The target was a ParE-like toxin from a type II ParDE toxin-antitoxin system of Paenibacillus.

Target sequence: MTNNRYTVLWSSHARVSLAHMQTFKVDPMNVFRRSKSILSSEPDNKAYGISDFPGFSFNGYAWTLVGNVVIVYKVDAAMHNVYVDACYFANSGNAHHIFWGIDPDEE

Starting nanobody (VHH): EVQLVESGGGLVQPGGSLRLSCAASGFTSTSYLDSWVRQAPGKGLEWIGRINALGSTNYNPSLESLVTISRDNSKNTLYLQMNSLRAEDTATYYCARLTPEFGPGGVLIKYYWGQGTTVTVSS

Predicted complex (target, then binder):
Amino acid sequence: MTNNRYTVLWSSHARVSLAHMQTFKVDPMNVFRRSKSILSSEPDNKAYGISDFPGFSFNGYAWTLVGNVVIVYKVDAAMHNVYVDACYFANSGNAHHIFWGIDPDEE
Amino acid sequence: EVQLVESGGGLVQPGGSLRLSCAASGFTSTSYLDSWVRQAPGKGLEWIGRINALGSTNYNPSLESLVTISRDNSKNTLYLQMNSLRAEDTATYYCARLTPEFGPGGVLIKYYWGQGTTVTVSS
């Protein structure tokens, strides 16, 4: 049995951003815990893509979607660490059903 | 103008194989996620799988042994390989692409559909 677990580390900036999402009916503890579970294994495979957007502070980071929250993270494979440095509320509509095979409201 | 165009559908015998294509054009972002879904006559959408911009794939567990998603970035084309086809695989198959826009006001998720290509599995 191999140990491929990554340690998922949320920056203070990202944690504050997540807490503010309660105004969008997001449960921040649920997203926090799920992000750690999801990204602790094969975090490169969990990415939707690598951010490359005009004026975005976290270009070069991977990103994924947990519920209606975009998680912006960087993988350090040598240290087995995932750094979550930002998150954003996103109106994902039917995106979970189309791209993850799940309804966002059932998360 | 962005566009996704599926092709490769048609009539195939049970047990046969088929490769569907989805040609993408007009997209400027390199940060995207692609998916295949299908809709059998009179049924809802069924998710088949996805492939991210890095080439990593994930599949519907019920279909995982029967399908493979790949992409040729030099041709901007997404593929769905289907094997051991049965009558229950008769459906219209769609590709979809998700692209986010990050900005000061947050994230806007945009996604796009192809027109679909029909696969009929019949003897």

All structures and binding outcomes here were predicted, not measured.

The first design put L54F into CDR2 of the starting nanobody, where the leucine rested against target I50. The predicted binding verdict was neutral relative to the parent, meaning the best design so far. The phenylalanine reached target A47 as well as I50, apparently to little benefit, and was not kept.

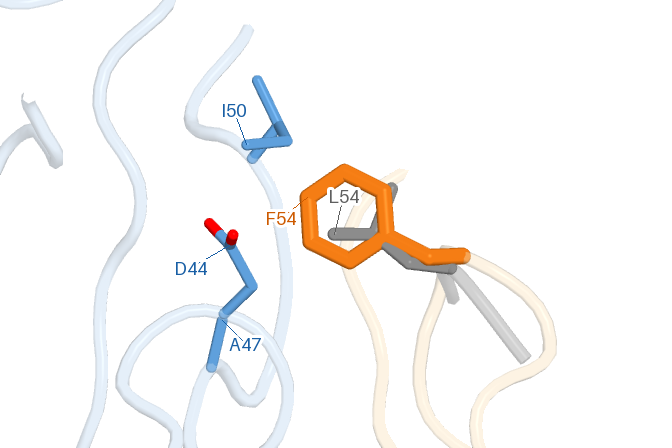
L54F is shown with the old side chain in gray, the new one in orange, and target D44, A47 and I50 in blue. Only one of the repeated predictions is pictured each time, with dashes for its possible hydrogen bonds; the text counts only contacts that most of the models share.

L54Q replaced the same leucine, beside target I50, with a polar residue. Modelled target engagement was comparable to the parent's. The glutamine only grazed target A47 through I50, while binder L98 lost target Y48 and binder V107 lost target A90. Position 54 seemed tolerant, and leucine stayed.

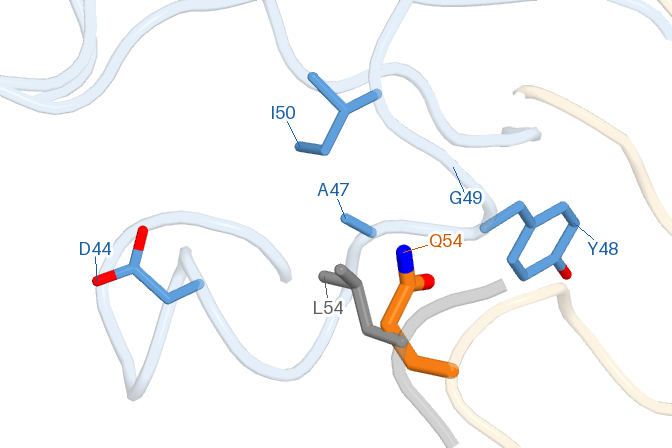
L54Q is shown with target D44, A47, Y48, G49 and I50.

R50E reversed the charge of a CDR2 arginine that lay against target F99 and W100. In the prediction, it seemed unfavorable to binding. No reliable pose emerged, but a shorter, acidic side chain may have covered those aromatic rings poorly.

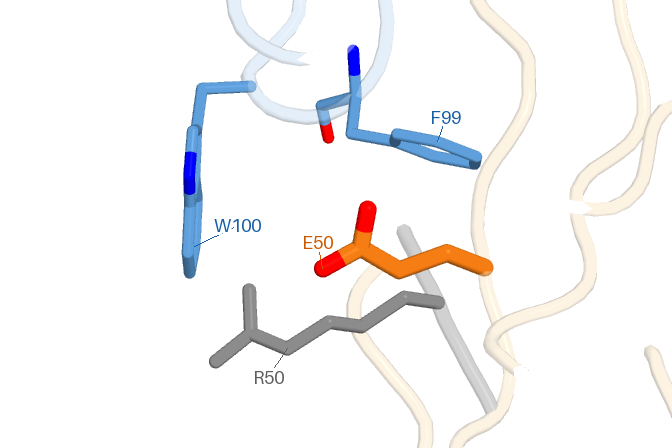
R50E is shown with target F99 and W100.

L33E changed a CDR1 leucine that contacted target Y48 and F99. The variant was expected to bind less tightly than the parent. Its placement on the target was uncertain, plausibly because burying a charge between aromatic residues is costly.

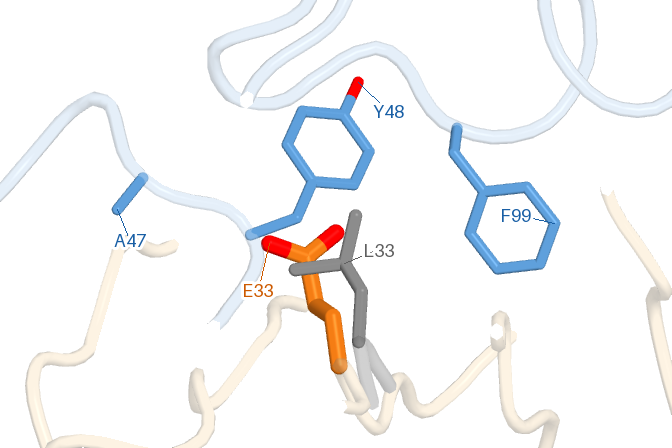
L33E is shown with target A47, Y48 and F99.

The next design combined S56F in CDR2 with I109L in CDR3. The serine had hydrogen-bonded to target N45, and the isoleucine had touched target A90 and S92. With both mutations, predicted binding appeared enhanced, and this design became the parent. Binder F56 lay against target D44 and N45, while L109 kept the old contacts and added target W63 and L65. Broader packing probably helped, though neither mutation was tested alone.

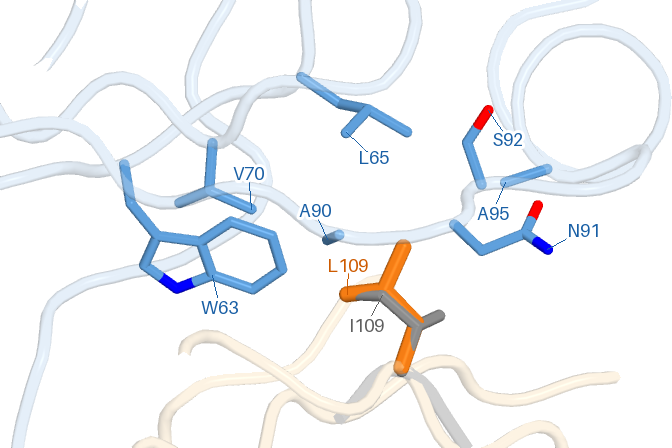
I109L is shown with target residues including W63, L65, A90 and S92.

R50I and L54H came together in CDR2. In this parent, the arginine hydrogen-bonded to the backbone and side chain of target N45 and covered target F99 and W100, and the leucine touched target D44 and I50. The computed result was a setback. Binder I50 retained only target F99, and H54 only target I50. Binder N52 and F56 both lost target D44, and binder Y111 lost target A95. Isoleucine could not replace arginine's hydrogen bonds, a likely cost, although the histidine may have contributed.

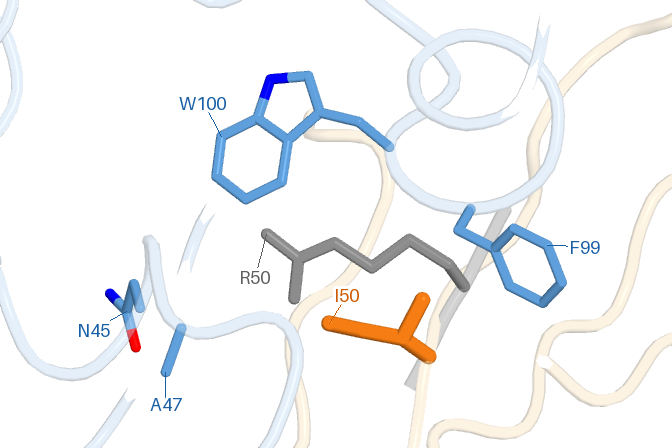
R50I is shown with target N45, A47, F99 and W100.

L33K, R50L and L98Y altered three residues around target F99. Both leucines also touched target Y48, binder L33 and R50 reached target W100, and R50 bonded to target N45. The predicted verdict on this trio was strongly unfavorable. The complex could not be modelled confidently. A buried lysine, lost hydrogen bonds or crowding by tyrosine could each have been responsible.

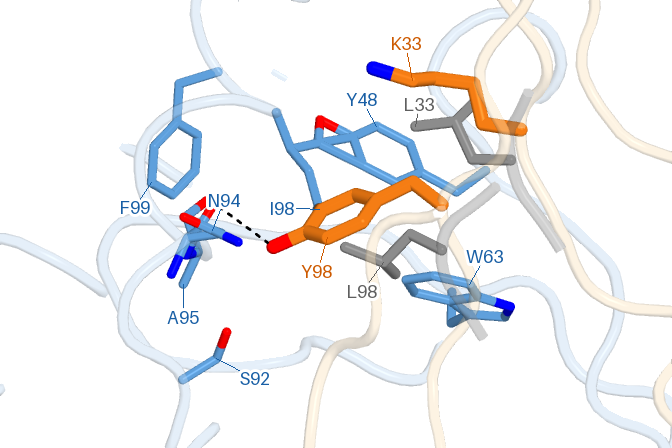
L98Y and L33K are shown with target residues including Y48, W63 and F99.

Another design carried L33Q, R50K and F56I. The leucine had met target Y48, F99 and W100, the arginine target N45, F99 and W100, and the phenylalanine target D44 and N45. Modelled engagement fell far below the parent's. Again there was no dependable pose. Glutamine may have been too polar for the aromatic patch, and lysine may have lacked arginine's hydrogen-bonding reach, but the three effects could not be separated.

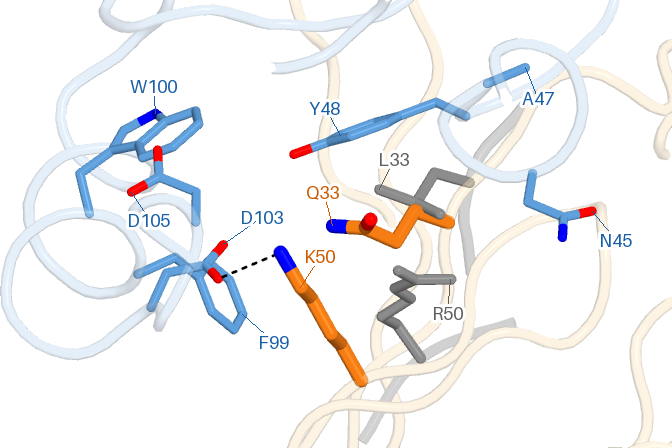
R50K and L33Q are shown with target residues including N45, Y48, F99 and W100.

F56K alone replaced the binder ring that lay on target D44 and N45. Placed in the parent, it seemed to weaken predicted binding. The lysine touched only N45, forming no salt bridge with D44. Binder N52 gained target Y48, but binder R50 lost both hydrogen bonds to target N45, suggesting that the ring had helped hold this polar network in place.

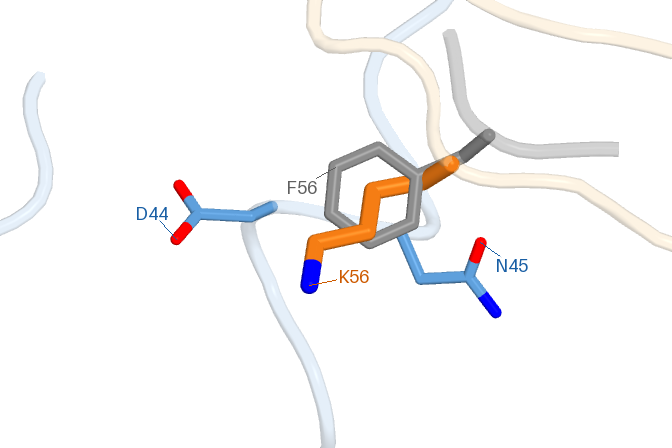
F56K is shown with target D44 and N45.

P100A changed a CDR3 proline that sat against target F53 and W63. The variant was expected to bind more tightly than the parent, and it was carried forward. The alanine kept only W63, and binder S31 lost target F53, but binder F102 gained target S51 and W63. Removing proline's backbone constraint may have let that phenylalanine settle better.

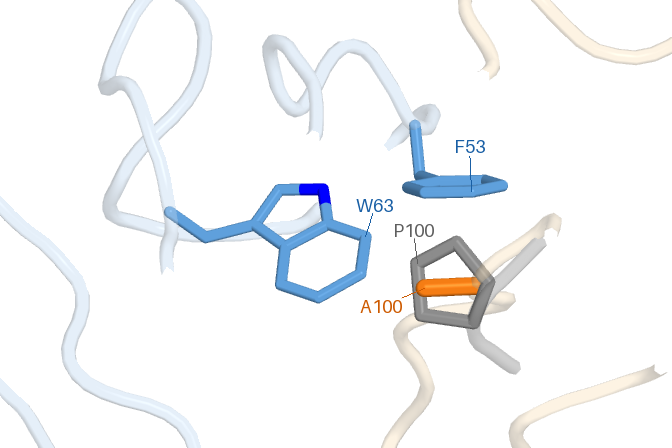
P100A is shown with target F53 and W63.

T30R and T99V replaced two threonines, the first brushing target I50 and D52 from CDR1 and the second making no lasting contact from CDR3. In their presence, predicted binding appeared unaffected. The arginine only skimmed D52 and the valine found no steady partner, so both were probably too peripheral to matter. Neither was kept.

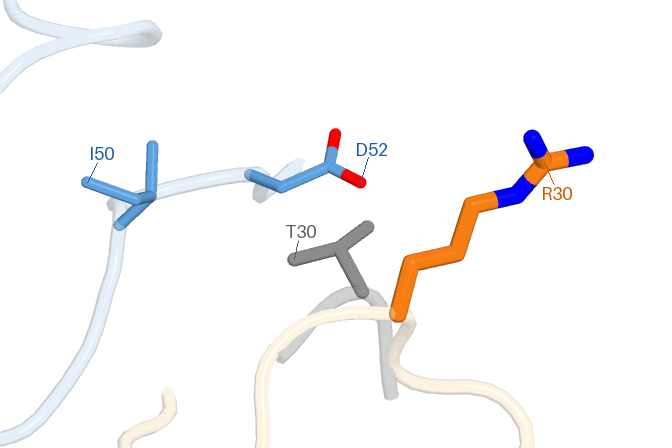
T30R, from the double mutant, is shown with target I50 and D52.

T30R was then tried alone, again replacing the threonine near target I50 and D52. In sum, it was computed to be a neutral change, and the parent stood. The arginine still made only glancing contact with D52, so the opposite charges apparently formed no useful pair.

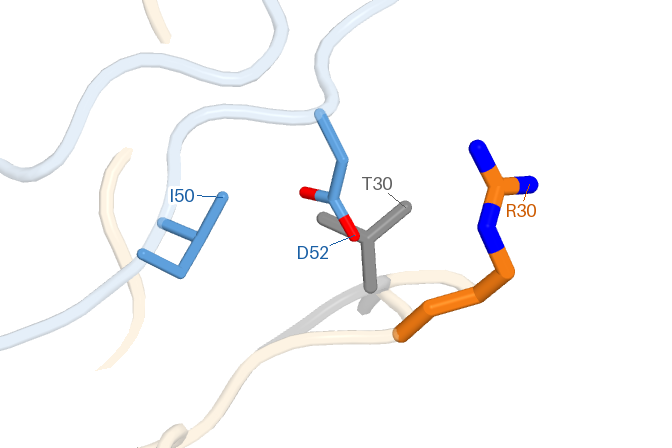
T30R alone is shown with target I50 and D52.

G106E and Y111F were paired in CDR3. The glycine had grazed target Y88, while the tyrosine had hydrogen-bonded to the backbone of target S92 and leaned on target A95 and F99. The predicted verdict was neutral, and neither was retained. E106 lightly brushed target Y88 and F89. F111 gave up the hydrogen bond and added target I98, suggesting that the hydroxyl was dispensable or its loss was offset.

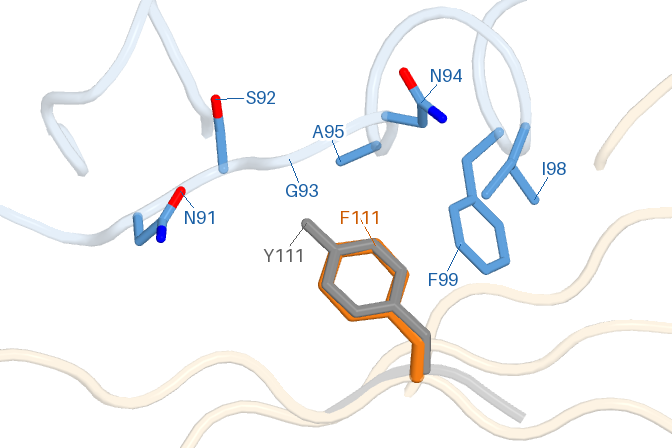
Y111F is shown with target residues including S92, A95, I98 and F99.

L33I, G103I and Y111E followed together. The leucine had touched target Y48 and F99, the glycine had no steady partner, and the tyrosine had engaged target S92, A95 and F99. Modelled engagement improved, making this design the parent. I33 added target W100, binder I103 reached target F53, and E111 kept only target F99. Binder A53 gained a backbone-to-backbone hydrogen bond with target Y48, which binder N52 now also touched, and binder L109 reached target V70. The added contacts may have outweighed those lost at 111, but no single mutation could be credited.

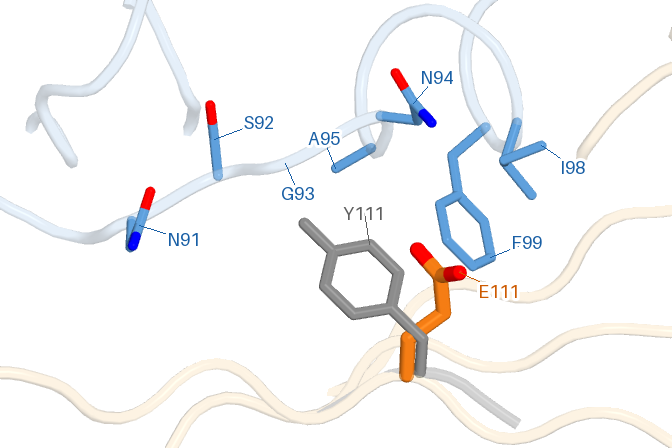
Y111E is shown with target residues including S92, A95, I98 and F99.

L98W, A100F and F102G redistributed bulk along CDR3. The leucine had contacted target Y48 and F99, the alanine target W63, and the phenylalanine a pocket of target S51, F56, W63, V70, V72 and Y88. The variant was expected to bind far less tightly than the parent. W98 met target A95 and F99, F100 took over much of the pocket, and G102 merely grazed target F53. Binder S35 and W47 lost their hydrogen bonds to the backbone of target I98, and R50 lost one to target N45. The relocated bulk may have shifted the whole nanobody.

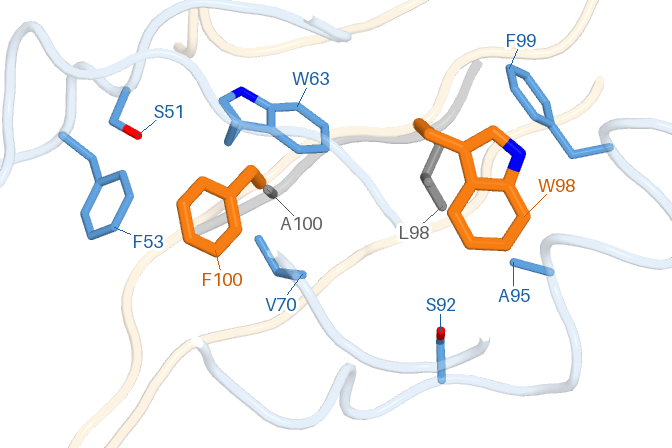
L98W and A100F are shown with target residues including F53, W63, V70 and F99.

S35M and V107R enlarged two small residues. The CDR1 serine had hydrogen-bonded to the backbone of target I98 and touched target F99, and the CDR3 valine had rested on target V70, Y88 and A90. With both present, predicted binding appeared greatly diminished. M35 touched the same residues without the hydrogen bond, and R107 lost A90. Binder R50, E101 and F102 lost target F99, F53 and W63 respectively, though binder P61 gained target I102. Either site may have been too tight for a long side chain.

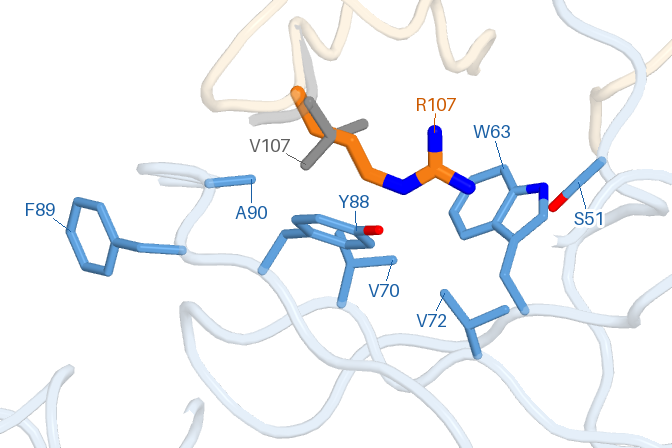
V107R is shown with target residues including V70, Y88 and A90.

E101I replaced a CDR3 glutamate that lay against target F53. It amounted to a neutral change in the prediction and was not kept. The isoleucine made no lasting target contact, suggesting that the glutamate's contact had contributed little.

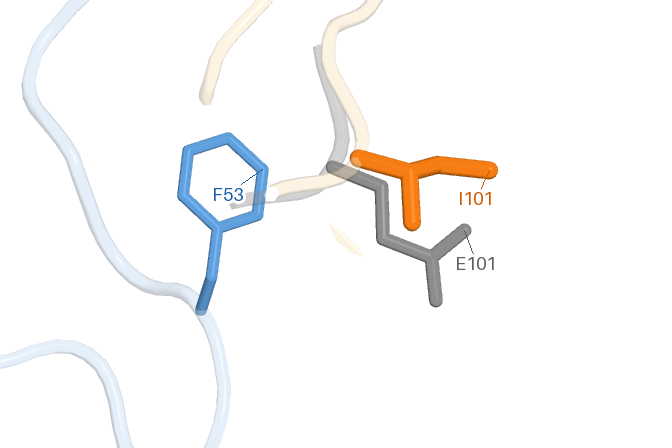
E101I is shown with target F53.

The best design overall carried L33I, S56F, P100A, G103I, I109L and Y111E. It was predicted to bind far better than the starting nanobody, with a confidently modelled interface.

Final sequence: EVQLVESGGGLVQPGGSLRLSCAASGFTSTSYIDSWVRQAPGKGLEWIGRINALGFTNYNPSLESLVTISRDNSKNTLYLQMNSLRAEDTATYYCARLTAEFIPGGVLLKEYWGQGTTVTVSS

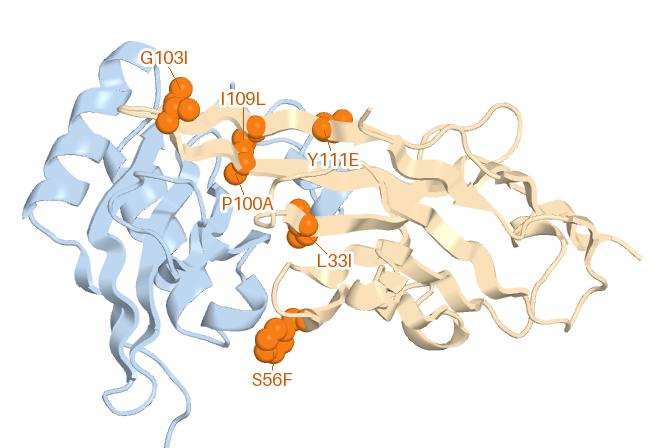
The final complex is shown with the target in pale blue, the binder in pale orange and the side chains that differ from the start as orange spheres.

The predictions favored a binder that covered two hydrophobic patches. Around target Y48, I98, F99 and W100, they favored leucine or isoleucine at binder position 33, a small hydrogen-bonding serine at 35 and leucine at 98, supported by framework W47 and W113. Arginine at binder 50 linked this patch to target N45, alongside the hydrogen bonds of binder N52 and an aromatic ring at 56. Around target F53, W63, V70 and Y88, the favored CDR3 had alanine at 100, phenylalanine in the pocket at 102, and aliphatic residues at 103, 107 and 109.

Binder positions 30, 54, 99, 101, 106 and 111 tolerated at least some change. The predictions disfavored glutamate at 33 or 50 and lysine at 56. On the weaker evidence of combined mutations, they also argued against other polar residues at 33, other replacements of R50, extra bulk at 35, 98, 100 or 107, and removal of the F102 ring.